The target was the sporulation protein YabP.

Target sequence: MGDDMDKVKEVDNGFNHGITLVERKNIVISGVKKIESFDSEEFLMETTLGYLVIKGNELEIIKLDTYQGNVSIKGKIDSMVYLDSNNKKDNDNSLLNKLFK

Starting minibinder: GLSDAEIDAIVDKAVRVQKSFIEVARRRAAAGDPDAPDPSNFPFSAGEEGLRSIMPGVSPEDAERRLAELRRRERELLQ

The predicted pose of the binder on its target:
Amino acid sequence: MGDDMDKVKEVDNGFNHGITLVERKNIVISGVKKIESFDSEEFLMETTLGYLVIKGNELEIIKLDTYQGNVSIKGKIDSMVYLDSNNKKDNDNSLLNKLFK
Amino acid sequence: GLSDAEIDAIVDKAVRVQKSFIEVARRRAAAGDPDAPDPSNFPFSAGEEGLRSIMPGVSPEDAERRLAELRRRERELLQ
């Protein structure tokens, strides 16, 4: 990890990234730039602070707020993990395959 | 008020996530996934009141222009 994150935050967007998780069933993610993939067990998205993967069961996008870059998801949340450019490959190969498909 | 170019830039940023959601949903449907969501029935916007609350000081005319352009872009994405 010698490389800093991009020195320039999303210059054109100004949206702050955050995660609000309620009762492990509802999650609102702000600062989303792009949805790379989603299904009932895994969501992969690009945020202003990096790629984020959310894993769980019966996951469903229930709302997109296009003005704030908010994505609302329901379902049983198991994990939320950010992918960094320096990630070791022992745990990230399947996620990288989804990004580069 | 806002220029046409400024409105276009604001609307471009607002639809980027919506566009990527539609692209993934269509890719899943093309792969035969019966659980793929239907983008034409998805609530993408916060509505007129929500738009006005995030743009204080915007004239009603500029807000209407921005909403009209957003809805036009949404229809184009769903074609």
């Amino acid at each position: 990890m010698g490389d800093d994150m991009d020195k320039v935050k999303e210059v054109d967007n100004g949206f702050n990234h955050g995660i609000t998780l309620v009762e492990r069933k509802n999650i609102v993610i702000s600062g989303v730039k792009k949805i790379e993939s989603f299904d009932s067990e895994e969501f992969l998205m690009e945020t202003t602070l990096g790629y984020l993967v959310i894993k769980g069961n019966e996951l469903e996008i229930i709302k997109l707020d296009t003005y704030q870059g908010n994505v609302s998801i329901k379902g049983k949340i198991d994990s939320m993990v950010y992918l960094d450019s320096n990630n070791k490959k022992d745990n990230d190969n399947s996620l990288l395959n989804k990004l580069f498909k | 008020g806002l220029s046409d170019a400024e409105i276009d830039a604001i609307v471009d940023k607002a639809v980027r996530v919506q566009k990527s959601f539609i692209e993934v949903a269509r890719r899943r449907a093309a792969a035969g996934d019966p659980d793929a969501p239907d983008p034409s029935n998805f609530p993408f916007s916060a509505g007129e009141e929500g738009l006005r609350s995030i743009m204080p000081g915007v004239s009603p005319e500029d807000a209407e222009r921005r909403l009209a352009e957003l809805r036009r872009r949404e229809r184009e994405l769903l074609q």

All structures and binding changes here came from a computational model's assessment of each variant, not from measurement.

The first mutant combined Phe44→Gln and Leu51→Met. If both swaps were made, the model predicted, the binder would bind far worse. In the binder's long loop, Phe44 had rested against target Leu64 and Leu51 against target Tyr67, whereas the mutant could not be placed reliably. Putting a polar amide beside leucine probably cost hydrophobic contact, though either swap could have been responsible. The starting design remained the incumbent, the best so far.

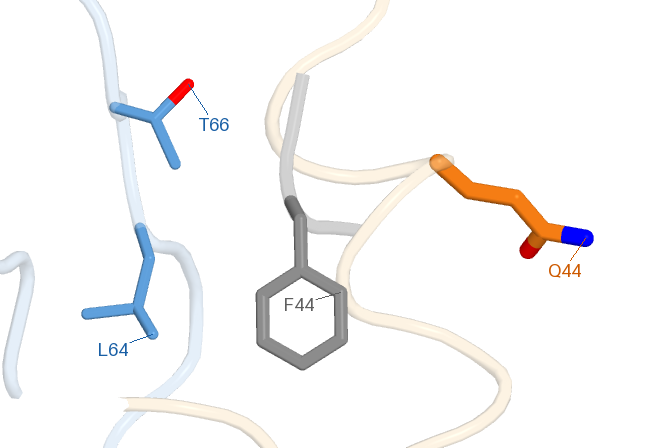
Phe44→Gln is overlaid on the earlier pose near target Leu64 and Thr66, with the old side chain gray, the new one orange and target residues blue. These views use one predicted model apiece and draw its polar contacts as dashes; the discussion ignores those that don't recur across predictions.

Val24→Glu with Ile54→Val appeared to impair predicted binding severely. Val24, on the binder's first helix, had lain against target Ser37 and Phe38, while Ile54 in the loop had met target Tyr67. No dependable complex emerged, and the pair was dropped. Glutamate may have buried a charge, and the shorter valine may have reached the tyrosine less well.

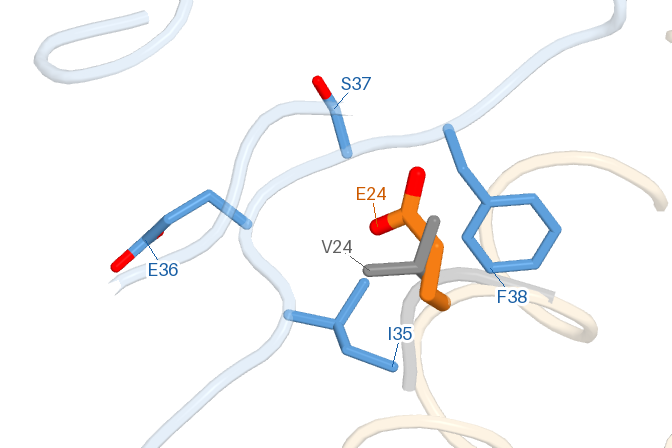
Val24→Glu is set on the earlier pose beside target Ser37 and Phe38.

A mutant carrying Lys13→Thr and Phe21→Gln was built from the incumbent. It was predicted to be much the weaker binder and was discarded. On the first helix, Lys13 had only grazed target Asp12 and Asn13, but Phe21 had nestled among target Ile35, Phe38, Ile61 and Leu64. Taking the ring out of that hydrophobic patch seemed the likelier cause, although the new contacts were uncertain.

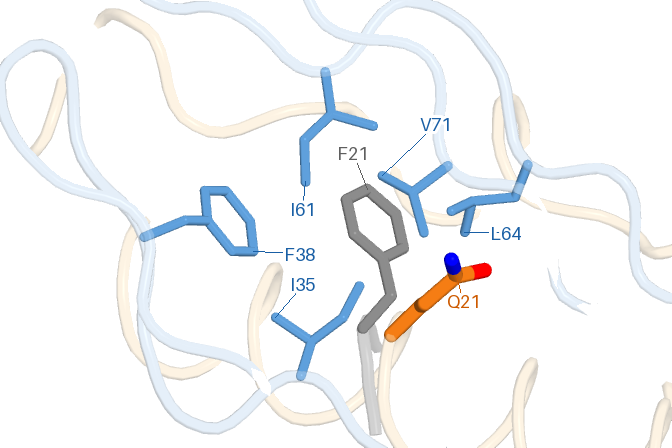
Phe21→Gln is overlaid on the earlier pose among target Ile35, Phe38, Ile61 and Leu64.

With Val24→Asp and Phe42→Met in place, the binder underperformed the incumbent in the prediction, and neither swap was kept. Phe42 had stretched from the loop across the target strand from Ile61 to Leu64. The model found no convincing arrangement for the mutant. Flexible methionine may have covered that strand less well than a flat ring, and aspartate would have brought a charge close to target Phe38.

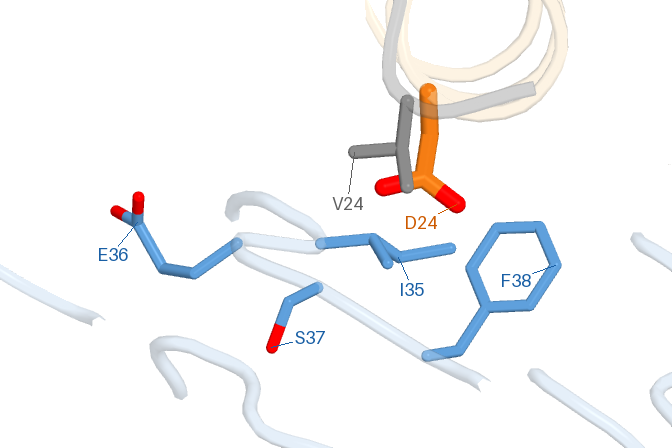
Val24→Asp is shown on the earlier pose along target Ile35 to Phe38.

If Lys13→Glu and Ile54→Ser were introduced, binding was expected to be far worse, so the incumbent stood. One swap reversed a charge at the rim of the interface, and the other replaced a hydrophobic partner of target Tyr67 with a small polar group. The latter disturbed the more substantial contact, but the mutant's position was unresolved and the effects could not be separated.

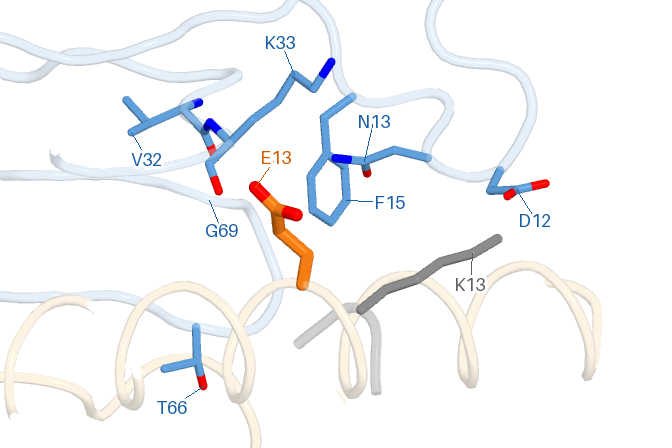
Lys13→Glu is laid onto the earlier pose near target Asp12, Asn13 and Lys33.

Val17→Ala together with Val24→Asp appeared to weaken modelled binding greatly and was rejected. Val17, on the first helix, had touched target Val32, Lys33 and Ile35. No trustworthy structure was obtained, but alanine plausibly left a gap there, while aspartate again placed a charge where valine had offered a nonpolar surface.

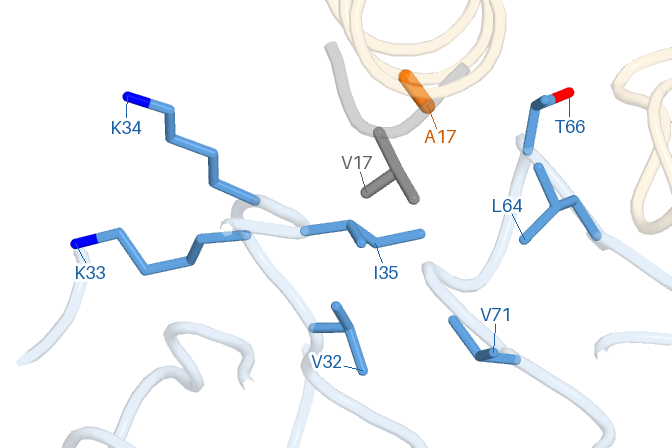
Val17→Ala is overlaid on the earlier pose beside target Val32, Lys33 and Ile35.

The Val17→Leu and Ala46→His mutant was made next. It was the stronger predicted binder and became the incumbent. Leu17 kept target Lys33 and Ile35, gave up Val32, and reached Lys34, Leu64 and Gly69. In the binder's loop, Ala46 had lacked a steady partner, whereas His46 hydrogen-bonded to target Thr66. Fuller packing by the longer side chain, the new hydrogen bond, or both could explain the gain.

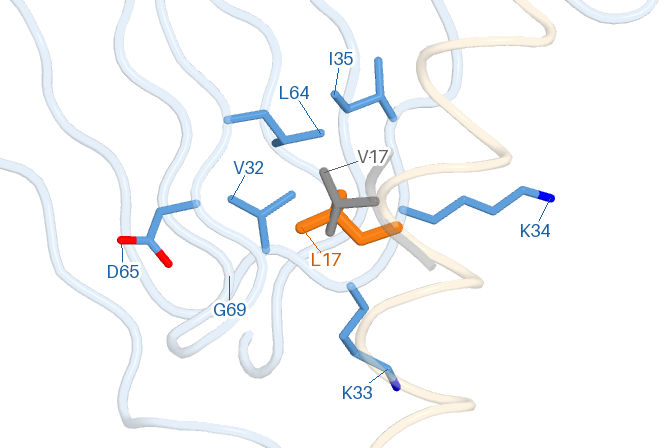
Val17→Leu is shown with target Lys33, Lys34, Ile35, Leu64 and Gly69.

With Ser20→Ala alone, the binder fell far below the incumbent in computed binding and was set aside. Ser20, on the first helix, had fitted against target Lys34 and Ile35 and hydrogen-bonded to the Ile35 backbone. The mutant had no well-defined placement. Since alanine lacks only the hydroxyl, that bond probably helped fix the helix against the target strand.

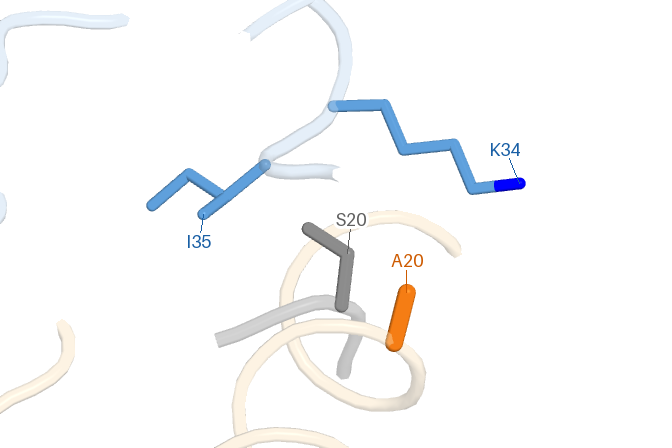
Ser20→Ala is set on the earlier pose next to target Lys34 and Ile35.

If Phe42→Trp and Leu51→Trp were combined, the binder was predicted to bind far worse. Both swaps enlarged loop residues that already touched the target, Phe42 along Ile61 to Leu64 and Leu51 at Tyr67. One or both indole rings may have been too bulky, though the model offered no reliable complex in which to check. The incumbent was unchanged.

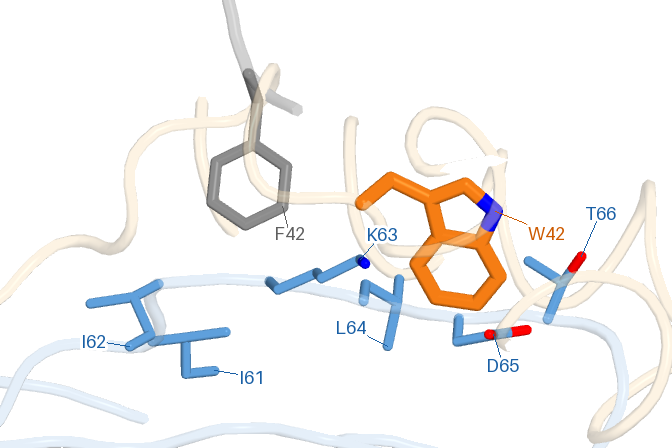
Phe42→Trp is overlaid on the earlier pose along target Ile61 to Thr66.

Ser20→Asp appeared to impair predicted binding and was not retained. Like serine, aspartate contacted target Lys34 and Ile35 and hydrogen-bonded to the Ile35 backbone, but the binder's neighboring Phe21 lost its own contact with Ile35. The larger, charged group may have preserved the polar link at the expense of the packing next door.

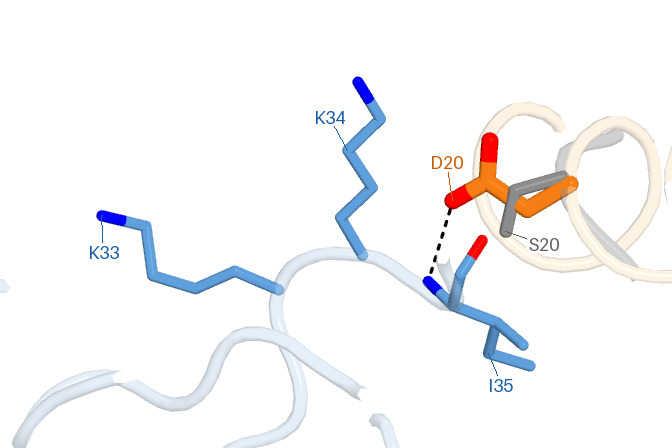
Ser20→Asp is shown beside target Lys33, Lys34 and Ile35.

The mutant with Ser45→Lys and Leu70→His was built from the incumbent. It was computed to bind more strongly, and both swaps were carried forward. In the loop, Lys45 preserved serine's backbone hydrogen bonds with target Leu64 and Thr66 and added a salt bridge to target Asp65. On the second helix, Leu70 had scarcely reached target Thr66, while His70 lay against target Tyr67 and hydrogen-bonded to it. Binder Ala14 and His46 also gained contact with that tyrosine, and binder Arg27 bonded to the backbone of target Glu36. Either swap may have improved the polar match.

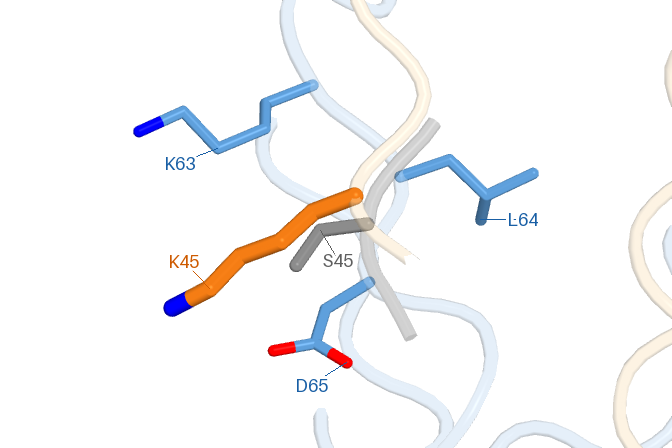
Ser45→Lys is shown with target Lys63, Leu64 and Asp65.

With Leu51→Ile in place, the binder outperformed the incumbent in the model and replaced it. Both side chains leaned on target Tyr67, so the local contact did not explain the result. Elsewhere, binder Leu17 gained contact with target Lys33, and binder His46 and His70 with target Thr66. Binder Ala14 and His46 left Tyr67, and binder Ser53 lost a hydrogen bond to target Gln68. Isoleucine branches closer to the backbone and may have subtly reseated the loop.

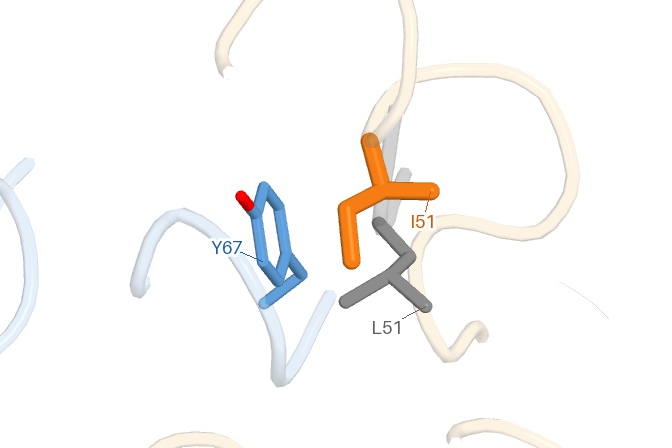
Leu51→Ile is shown at target Tyr67, with the old binder laid onto the new pose.

If Ala14→Asn and Val24→Met were made, far poorer binding was expected, and the incumbent stayed. Both compact residues had sat on the first helix, Ala14 against target Thr66 and Val24 against target Ser37 and Phe38. The mutant's placement was uncertain, but longer side chains at either site could have held the helix away from the target.

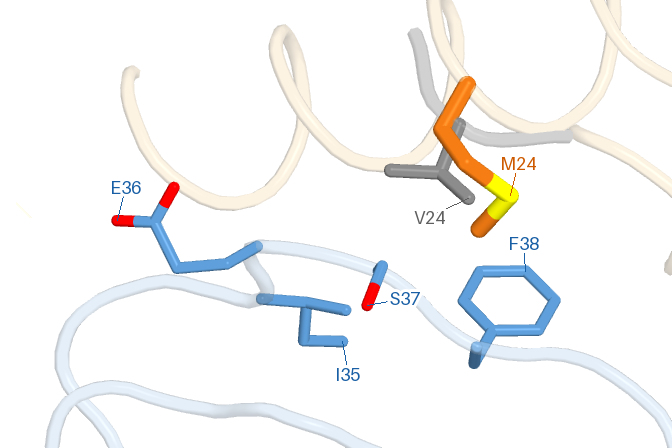
Val24→Met is overlaid on the earlier pose near target Ser37 and Phe38.

Phe21→Tyr with Arg28→Thr appeared to damage predicted binding badly, leaving no credible complex, and was dropped. Tyrosine would have added a hydroxyl among target Ile35, Phe38, Ile61 and Leu64, whose side chains cannot satisfy one. Threonine, late in the first helix, may have been too short to cover target Phe38 and Asp39 as Arg28 had. Either might have sufficed.

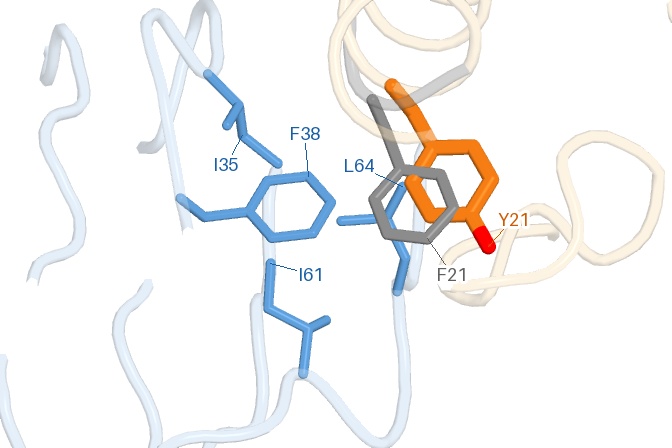
Phe21→Tyr is set on the earlier pose among target Ile35, Phe38, Ile61 and Leu64.

Arg28→Trp and His70→Tyr were then built into the incumbent. This mutant was by far the weaker predicted binder and was not kept. Trp28 still covered target Phe38 and Asp39, and Tyr70 hydrogen-bonded to target Thr66, where histidine had packed. However, binder Lys45 lost a backbone hydrogen bond to Thr66, and binder His46 no longer rested against it. Disruption around that threonine may have mattered, as may the loss of positive charge near Asp39.

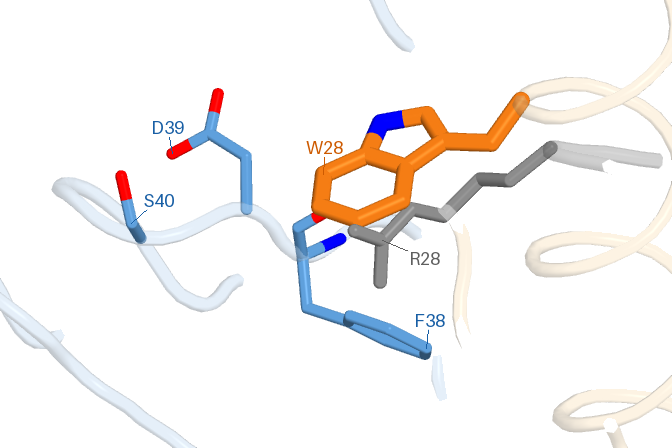
Arg28→Trp is shown beside target Phe38, Asp39 and Ser40.

With only His46→Thr added, the binder greatly underperformed the incumbent in the prediction, so histidine stayed. His46 had both touched and hydrogen-bonded to target Thr66, while the mutant could not be positioned with confidence. Threonine can also form hydrogen bonds, but it probably lacked the reach and surface of the imidazole ring.

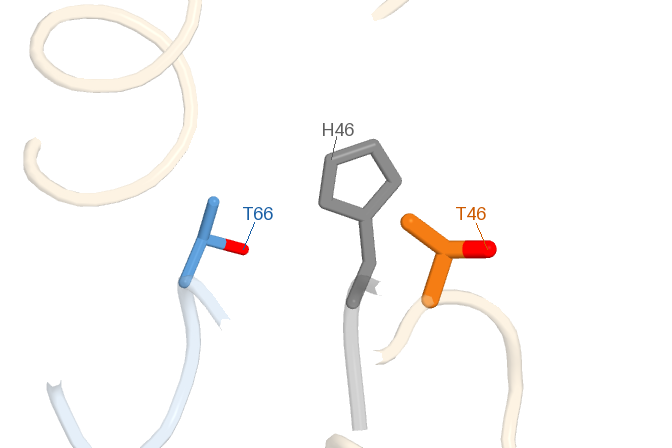
His46→Thr is overlaid on the earlier pose at target Thr66.

If Arg28→Leu was made alone, binding was computed to be far worse, and the swap was rejected. Leucine held on to target Phe38 but not Asp39, and the binder shifted. Its Leu17 lost target Lys33, and its Phe42 and Phe44 both lost target Leu64. Arginine's length and its charge near the aspartate may therefore have steadied the whole arrangement.

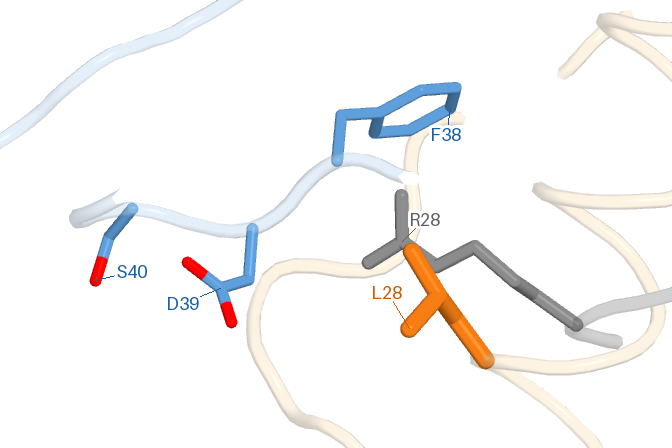
Arg28→Leu is shown with target Phe38, Asp39 and Ser40.

Ser20→Ala with Phe44→Asn appeared to reduce modelled binding sharply, and the incumbent held. The swaps removed the hydroxyl that had bonded to target Ile35 and the ring that had covered target Leu64, and no reliable placement remained. Ser20→Ala had already been very costly alone, so the asparagine's share could not be judged.

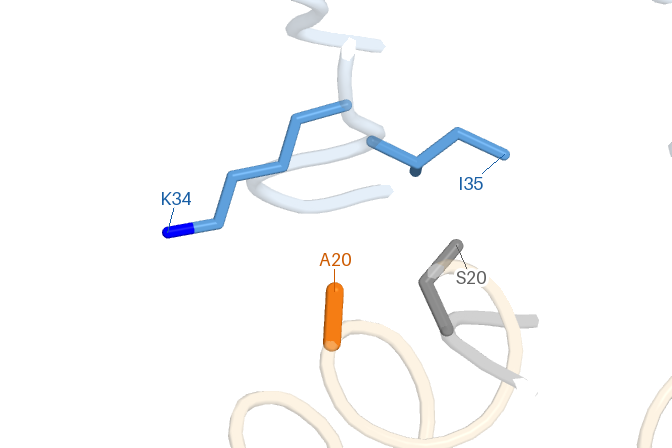
Ser20→Ala is shown next to target Lys34 and Ile35.

The best design overall carried Val17→Leu, Ser45→Lys, Ala46→His, Leu51→Ile and Leu70→His. It was predicted to bind far better than the start, with a confidently modelled interface.

Final sequence: GLSDAEIDAIVDKAVRLQKSFIEVARRRAAAGDPDAPDPSNFPFKHGEEGIRSIMPGVSPEDAERRLAEHRRRERELLQ

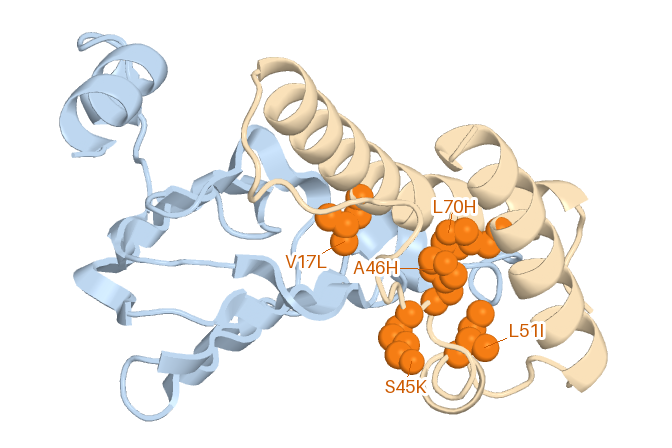
The whole final complex is shown with the target pale blue, the binder pale orange and the side chains that differ from the start as orange spheres.

Against YabP, the predictions favored a first helix with closely fitted side chains: leucine at 17 and phenylalanine at 21 on the hydrophobic surface around target Ile35 and Leu64, serine at 20 for the Ile35 backbone, compact residues at 14 and 24, and arginine at 28 beside target Phe38 and Asp39. In the binder's loop, they favored phenylalanines at 42 and 44 over target Leu64 and isoleucines at 51 and 54 against target Tyr67. Around target Asp65 and Thr66, they favored polar partners, namely Lys45 with its backbone hydrogen bonds and histidines at 46 and 70.

Single swaps supported the choices at binder positions 20, 28, 46 and 51, while the rest relied on paired swaps and contacts. The predictions argued against replacing Ser20 or shortening Arg28 or His46 and, less certainly, against charge or extra length at 24, polar groups at the hydrophobic contacts, and tryptophan in the loop.